# CDR2 and CDR3 mutations in a nanobody against a DUF433 domain-containing protein

The target is a bacterial DUF433 domain-containing protein, and the binder is a nanobody. Structures and outcomes alike are computed, not measured: each effect on binding is a model's judgement of a predicted interface. Residues are numbered sequentially along each chain.

Target sequence: MLGKIINIDPEILGGTPVFSGTRVPVKNLFDYLEAGKSIDMFIEDFDTINKKQILQLLELTNKLLLTSTQILNENFA

Starting nanobody sequence: QVQLVESGGGLVQAGGSLRLSCAASGSTVSTYAMGWYRQAPGKQRELVAVIYTGGATHYADSVEGRSTISSDNAKNTVYLQLSSLKPEDTAVYYCNAWDKDSIKPSSEYDYWGQGTQVTVSS

Structure prediction before any mutation:
């Protein structure tokens, strides 16, 4: 369930998706990774988030990406 | 205990720029996330920008590309640079700080300044 990993609440950063239990945007993880920074650097700066939460998010992201790609390939030839 | 004082608001013509400052005093500014919210008459307070202790930032869609949030830890001050201002940006701008363990904005768990008025004329 996405609600155990990601929280979307209009009262929290205007509805920006955050890691559940925090006010830390999920996007900030990807900003770090895209800048070449490690998961450990991210956790050092956002110490309310642990490595397990990040790995769970990445696993979910991977599954969603692969599923979406499969659907698109099957519907467009 | 954290006390926040905003400054730098005023009247500016559309297309202009302003730099807002939020001076913090108290025991633990560097352990908090800090941000800017704004409230126009008759509207709900809305997020503008956030900066975290590690320097990461987040911007509301309405100001992305037109604003920059930054910090000067030596002065315990956070800045919001607004550019390409529009009449819709007219609001009272509030500085806000919160404990990194706080999940939701709250008058009991967040610190808020008194606000600074920004008025953008056409």
């Amino acid at each position: 369930m996405l609600g155990k990993i990601i929280n979307i609440d209009p009262e929290i950063l205007g509805g920006t998706p955050v890691f559940s239990g925090t006010r830390v945007p999920v996007k900030n993880l990807f900003d770090y990774l895209e800048a070449g920074k490690s998961i450990d650097m991210f956790i050092e700066d956002f110490d309310t988030i642990n490595k397990k939460q990040i790995l769970q998010l990445l696993e979910l992201t991977n599954k969603l990406l692969l599923t979406s790609t499969q659907i698109l390939n099957e519907n467009f030839a | 205990q954290v006390q926040l004082v905003e400054s730098g608001g005023g009247l500016v013509q559309a297309g202009g720029s302003l730099r807002l400052s939020c001076a913090a005093s108290g025991s633990t500014v560097s352990t908090y996330a800090m941000g800017w919210y704004r409230q126009a008459p008759g509207k709900q307070r809305e997020l503008v920008a956030v900066i975290y202790t590690g320097g990461a930032t987040h911007y509301a869609d309405s100001v992305e590309g037109r604003s920059t949030i930054s910090s000067d830890n030596a002065k315990n001050t956070v800045y919001l640079q607004l550019s390409s201002l529009k009449p819709e940006d007219t609001a009272v701008y509030y500085c806000n700080a919160w404990d990194k363990d706080s999940i939701k904005p709250s008058s009991e768990y967040d610190y808020w300044g008194q606000g600074t008025q920004v008025t953008v004329s056409s």

## CDR3 and CDR2 around D47, R23 and L13

The first candidate, K100W/K104R, changes two CDR3 residues and is predicted to be severely damaging, so the starting design remains the baseline. There, binder K100 forms a salt bridge with the target's D47, and K104 hydrogen-bonds to the target's R23 through its backbone. The model settles on no dependable pose for the mutant, so its contacts cannot be read. One likely cost is the positive charge facing D47, which tryptophan cannot supply.

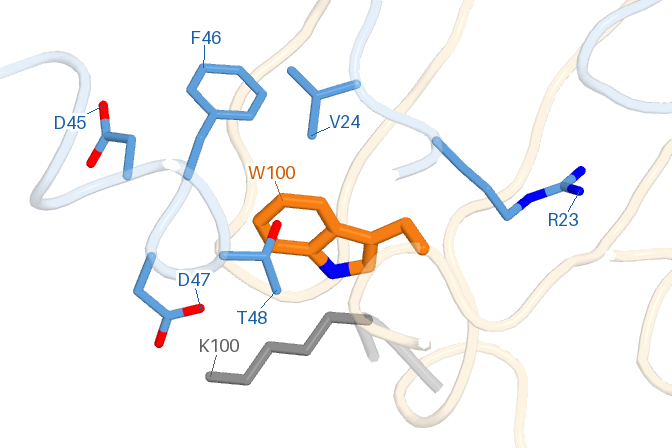
Close-up of K100W, with the old side chain in gray, the new one in orange and target residues R23, V24, D45, F46, D47 and T48 in blue. These views use one predicted model apiece and draw its polar contacts as dashes; the text counts only contacts that most of the models share.

Y52D/W98N pairs a CDR2 mutation with one in CDR3, and the modelled interface deteriorates sharply; the baseline is unchanged. The Y52 side chain hydrogen-bonds to the backbone of the target's R23 and lies against P25 and F46, while W98 covers L13 and R23. Again no reliable pose emerges. Both mutations replace a large aromatic with a small polar side chain, which probably suits this partly nonpolar surface poorly.

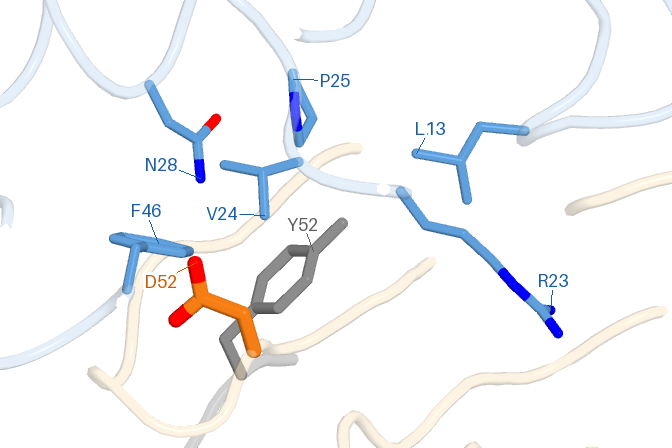
Close-up of Y52D, laid onto the earlier design's pose, with target residues L13, R23, V24, P25, N28 and F46.

V50I/K100H ranks worse than the baseline, which is kept. In CDR2, V50 only grazes the target's L13, so its conservative change offers little explanation. At position 100 the salt bridge with D47 is again at stake: histidine is mostly uncharged at neutral pH and would be a weaker partner for an acid. The mutant's pose is too uncertain to show what replaces these contacts.

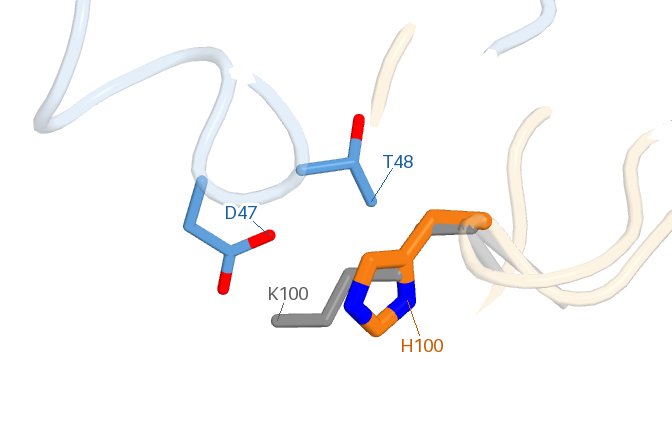
Close-up of K100H, with target residues D47 and T48.

## CDR2 facing T16, P25 and K27

H58F/S102Y is predicted to be advantageous and becomes the new baseline. In CDR2, H58 hydrogen-bonds to the target's T16 and packs against T16 and P25; F58 gives up that bond but keeps the packing and extends it to K27. In CDR3, position 102 loses its side-chain hydrogen bond to R23 while its backbone bond persists. A nonpolar aromatic ring plausibly suits P25 better than histidine does, though the two mutations are not separated.

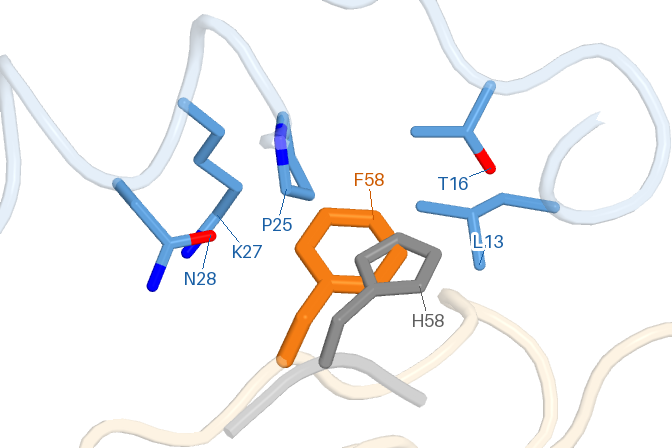
Close-up of H58F, with target residues L13, T16, P25, K27 and N28.

Y52W/Y102S/P105K is superior by the score and replaces the baseline. W52 keeps its contacts with the target's P25 and F46 but loses the hydrogen bond to the R23 backbone. S102, a return to the starting residue, retains its backbone bond to R23. K105 exchanges proline's packing on E11, I12 and R23 for a backbone hydrogen bond to R23. Nearby, S107 gains hydrogen bonds to the E11 backbone, although E108 now sits close to the like-charged E11 and I103 leaves G21. The added CDR3 hydrogen bonds may account for the gain, but no single mutation can be credited.

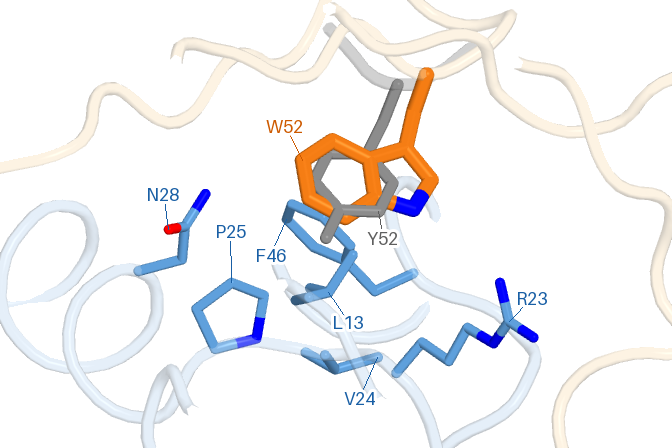
Close-up of Y52W, with target residues L13, R23, V24, P25, N28 and F46.

V50G/F58W is expected to reduce affinity strongly, and the baseline stands. W58 keeps every contact of F58 and adds the target's N28, while binder residues Y37 and W52 reach L13; G50 has no lasting contact. The contacts at position 58 therefore do not explain the result. Elsewhere, K105 loses its backbone bond to R23, S107 loses its bonds with E11, and D101 comes close to the like-charged D47. These CDR3 changes are the likelier source of the penalty.

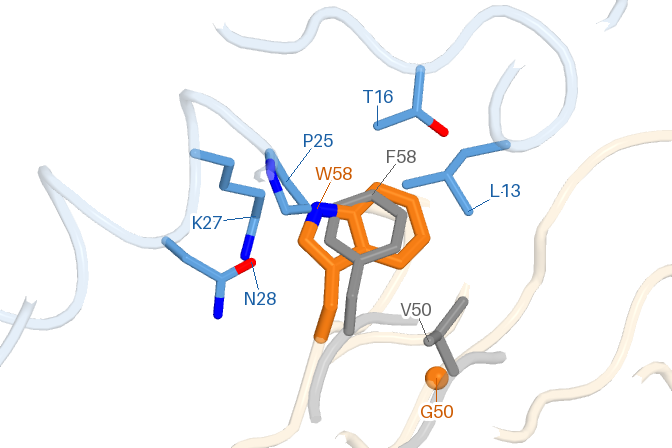
Close-up of F58W and V50G, with target residues L13, T16, P25, K27 and N28.

T57I/F58L/S107T is inferior by the score, so the baseline is retained. T57 loses its backbone hydrogen bond to the target's N28, L58 touches only T16, and T107 merely brushes E11, where S107 made hydrogen bonds. K105 also loses its bond to R23. New packing by W52 on L13 and by I103 on G21 and T22, along with relief of the E108–E11 charge clash, does not compensate. Leucine's smaller, non-aromatic side chain may contribute, but three mutations act together.

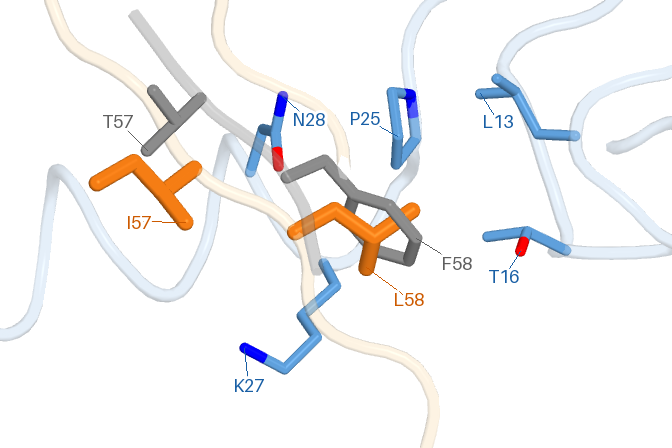
Close-up of F58L and T57I, with target residues L13, T16, P25, K27 and N28.

F58Y/D110I ranks far worse, leaving the baseline in place. F58 packs on the target's T16, P25 and K27, and D110 in CDR3 forms a salt bridge with R23. The model gives no trustworthy pose for the mutant. Isoleucine is uncharged and cannot form that salt bridge, a probable cost; tyrosine keeps the aromatic ring, and its own effect remains unresolved.

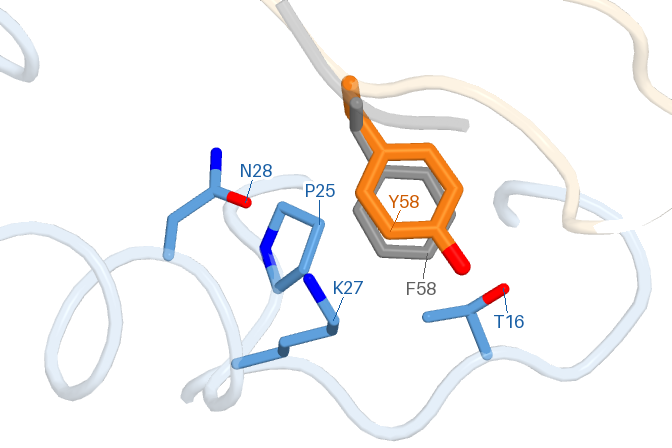
Close-up of F58Y, with target residues T16, P25, K27 and N28.

## CDR3 opposite D47 and E11

K100R/K104Y/S107K is predicted to be highly damaging and is not carried forward. R100 preserves the salt bridge with the target's D47, though not the packing on T48. Y104 has no stable contact where K104 barely met G21, and K107 loses the hydrogen bonds S107 makes with E11. E108 gains a salt bridge with R23, but the backbone bonds from T57 to N28 and from K105 to R23 disappear. With the charge at position 100 conserved, the lost hydrogen bonds are a more plausible explanation.

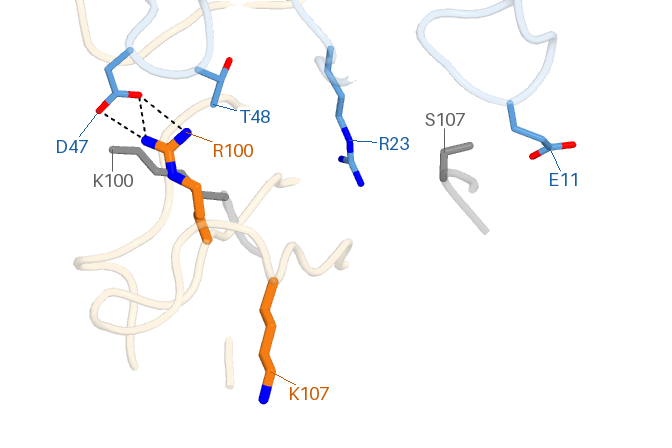
Close-up of K100R and S107K, with target residues E11, R23, D47 and T48.

G54P/D101Y improves the modelled interface and becomes the baseline. Position 54, in CDR2, has no steady target contact before or after. D101 has none either, whereas Y101 hydrogen-bonds to the target's D47 and packs on D47 and T48. K100 loses its salt bridge with D47, while W52 gains L13, A56 gains D45, and S107 adds a hydrogen bond to E11. Replacing an acid near D47 with a neutral aromatic is a reasonable source of benefit; the contribution of G54P cannot be read from the contacts.

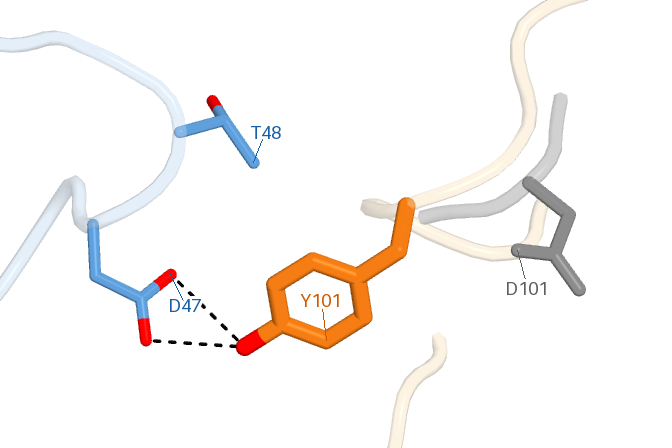
Close-up of D101Y, with target residues D47 and T48.

## The E11 and R23 surfaces

F58M/S107G/D110E is predicted to be strongly unfavorable, and the baseline does not change. M58 keeps the target's T16 and P25 but loses K27. G107, having no side chain to offer, makes no steady contact with E11, and even the backbone bond is gone. E110 still forms its salt bridge with R23, so that charge pair alone does not secure the interface. The E64–K27 salt bridge and the backbone bonds from K104 and K105 to R23 also vanish. The broad loss of polar contacts fits the outcome without isolating a cause.

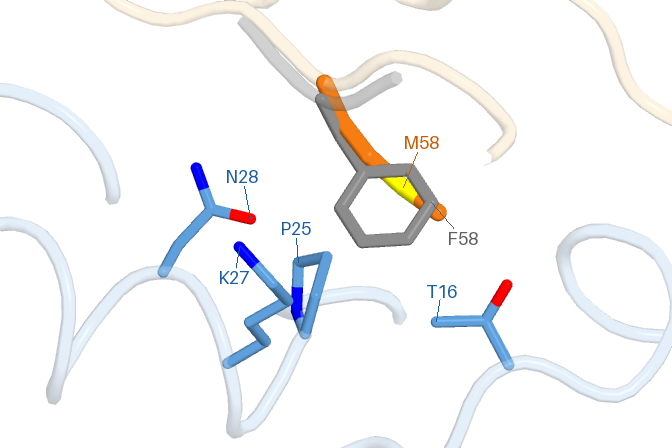
Close-up of F58M, with target residues T16, P25, K27 and N28.

S106R/S107R is predicted to be tolerated, ranking about level with the baseline, which is kept. R106 forms a salt bridge with the target's D9 and packs on E11 and I12, where S106 made only marginal contact. R107 preserves the backbone pairing with E11 and exchanges the serine side chain's hydrogen bonds for packing and a salt bridge. K105 additionally packs on T22 and R23. The new charge pairs suit this acidic patch, but perhaps only offset what serine already provides.

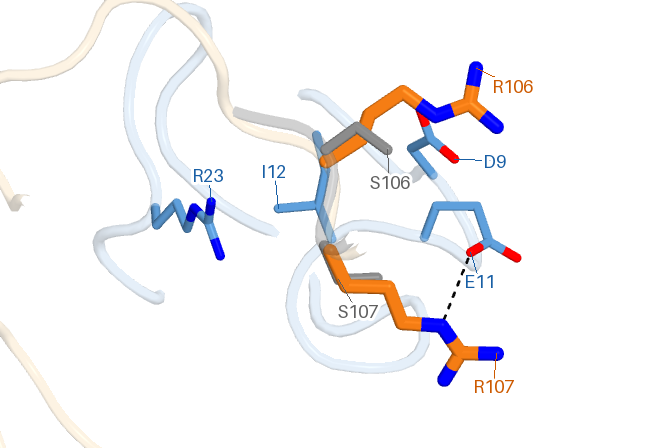
Close-up of S106R and S107R, with target residues D9, E11, I12 and R23.

## CDR2 and CDR3 across L13, D45 and F46

W52V/S106D causes a large predicted deterioration, and the baseline remains. W52 packs on the target's L13, P25 and F46; S106 lies at the margin of E11, I12 and R23. No dependable mutant pose is available. Valine offers much less surface than tryptophan, and an aspartate near E11 risks charge repulsion, so either mutation could contribute.

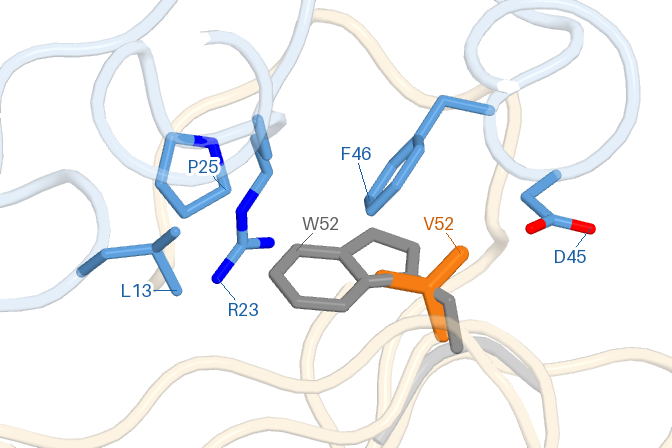
Close-up of W52V, with target residues L13, R23, P25, D45 and F46.

T53E/S107V ranks worse than the baseline, which is retained. Position 53 barely meets the target's D45 in either form, but glutamate places a like charge near it. V107 keeps the backbone pairing with E11 and packs there, yet loses the side-chain hydrogen bonds, which a nonpolar valine cannot make. Both effects are plausible costs.

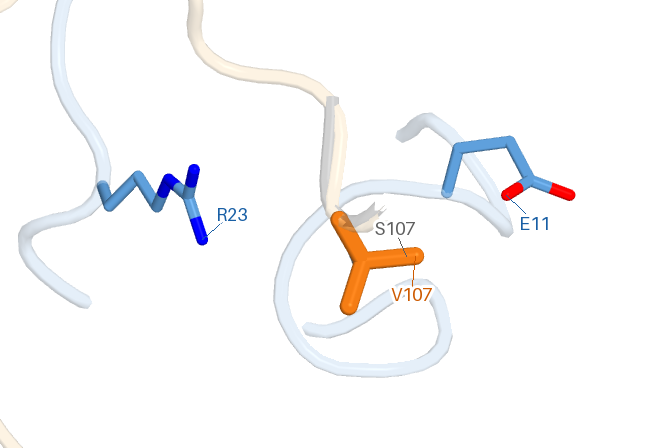
Close-up of S107V, with target residues E11 and R23.

Y101S/S107K is expected to reduce affinity, so the baseline holds. S101 only skims the target's T48, losing the hydrogen bond to D47 and the tyrosine packing. K107 barely contacts E11 despite its opposite charge, and K105 loses its backbone bond to R23. Serine's small size probably leaves the D47–T48 surface less covered, though the change at 107 may matter as much.

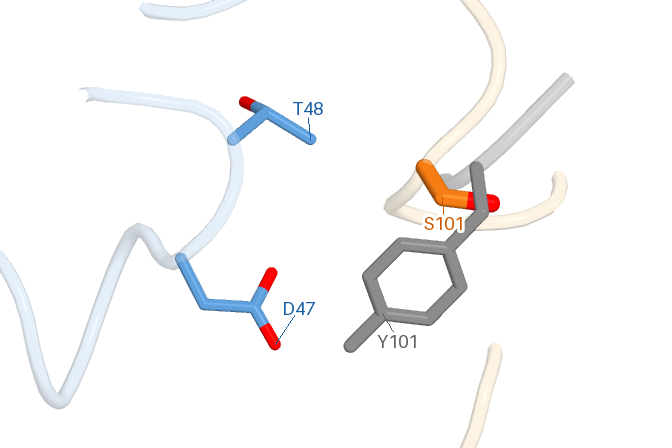
Close-up of Y101S, with target residues D47 and T48.

G55A/F58T/S106T is predicted to be very damaging, and the baseline is kept. A55 gains packing on the target's Y32 and K37, but T58 only grazes T16, P25 and N28, and T106 only grazes R23. Replacing phenylalanine with a small, polar side chain is the clearest visible loss, although the combination prevents firm attribution.

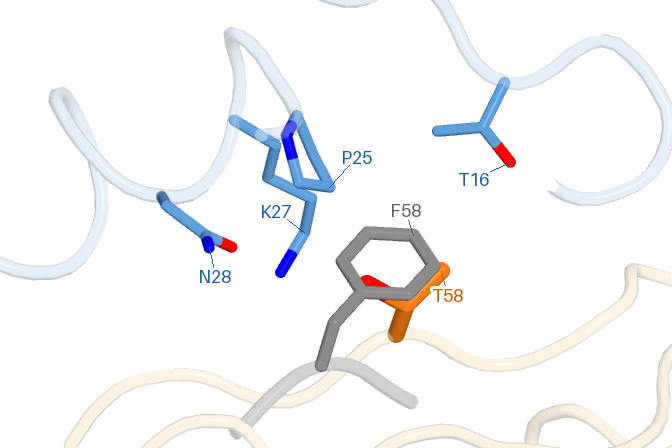
Close-up of F58T, with target residues T16, P25, K27 and N28.

## The complete interface

The best-ranked design overall carries Y52W/G54P/H58F/D101Y/P105K and is predicted to be far superior to the starting nanobody, with a confident modelled pose.

Best design sequence: QVQLVESGGGLVQAGGSLRLSCAASGSTVSTYAMGWYRQAPGKQRELVAVIWTPGATFYADSVEGRSTISSDNAKNTVYLQLSSLKPEDTAVYYCNAWDKYSIKKSSEYDYWGQGTQVTVSS

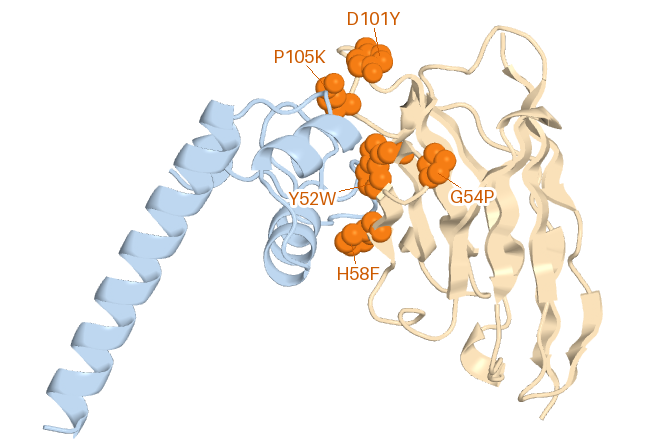
The whole final complex, with the target in pale blue, the binder in pale orange and the side chains that differ from the start shown as orange spheres.

## What this target wants from a binder

The predictions favor aromatic side chains at two CDR2 positions. At 52, tryptophan covers the target's L13, P25 and F46, while candidates with aspartate or valine rank far worse. At 58, phenylalanine covers T16, P25 and K27; every candidate replacing it with tryptophan, leucine, tyrosine, methionine or threonine ranks lower, but always alongside other mutations. W98 also covers L13 and R23, though its only replacement is tested together with Y52D.

In CDR3, Y101 suits D47 and T48 better than serine in the modelled contacts. S107 is best kept small and polar to hydrogen-bond with E11; arginine appears tolerable when paired with S106R. D110 supplies the negative charge for R23, and K105 contributes a backbone bond. K100 is worth retaining, but its salt bridge with D47 is dispensable once Y101 is present.

The predictions advise against adding acids near D45, D47 or E11, shrinking the aromatic contacts, or disturbing the CDR3 hydrogen bonds. Because most mutations are tested in combination, these are preferences to test singly, not settled rules.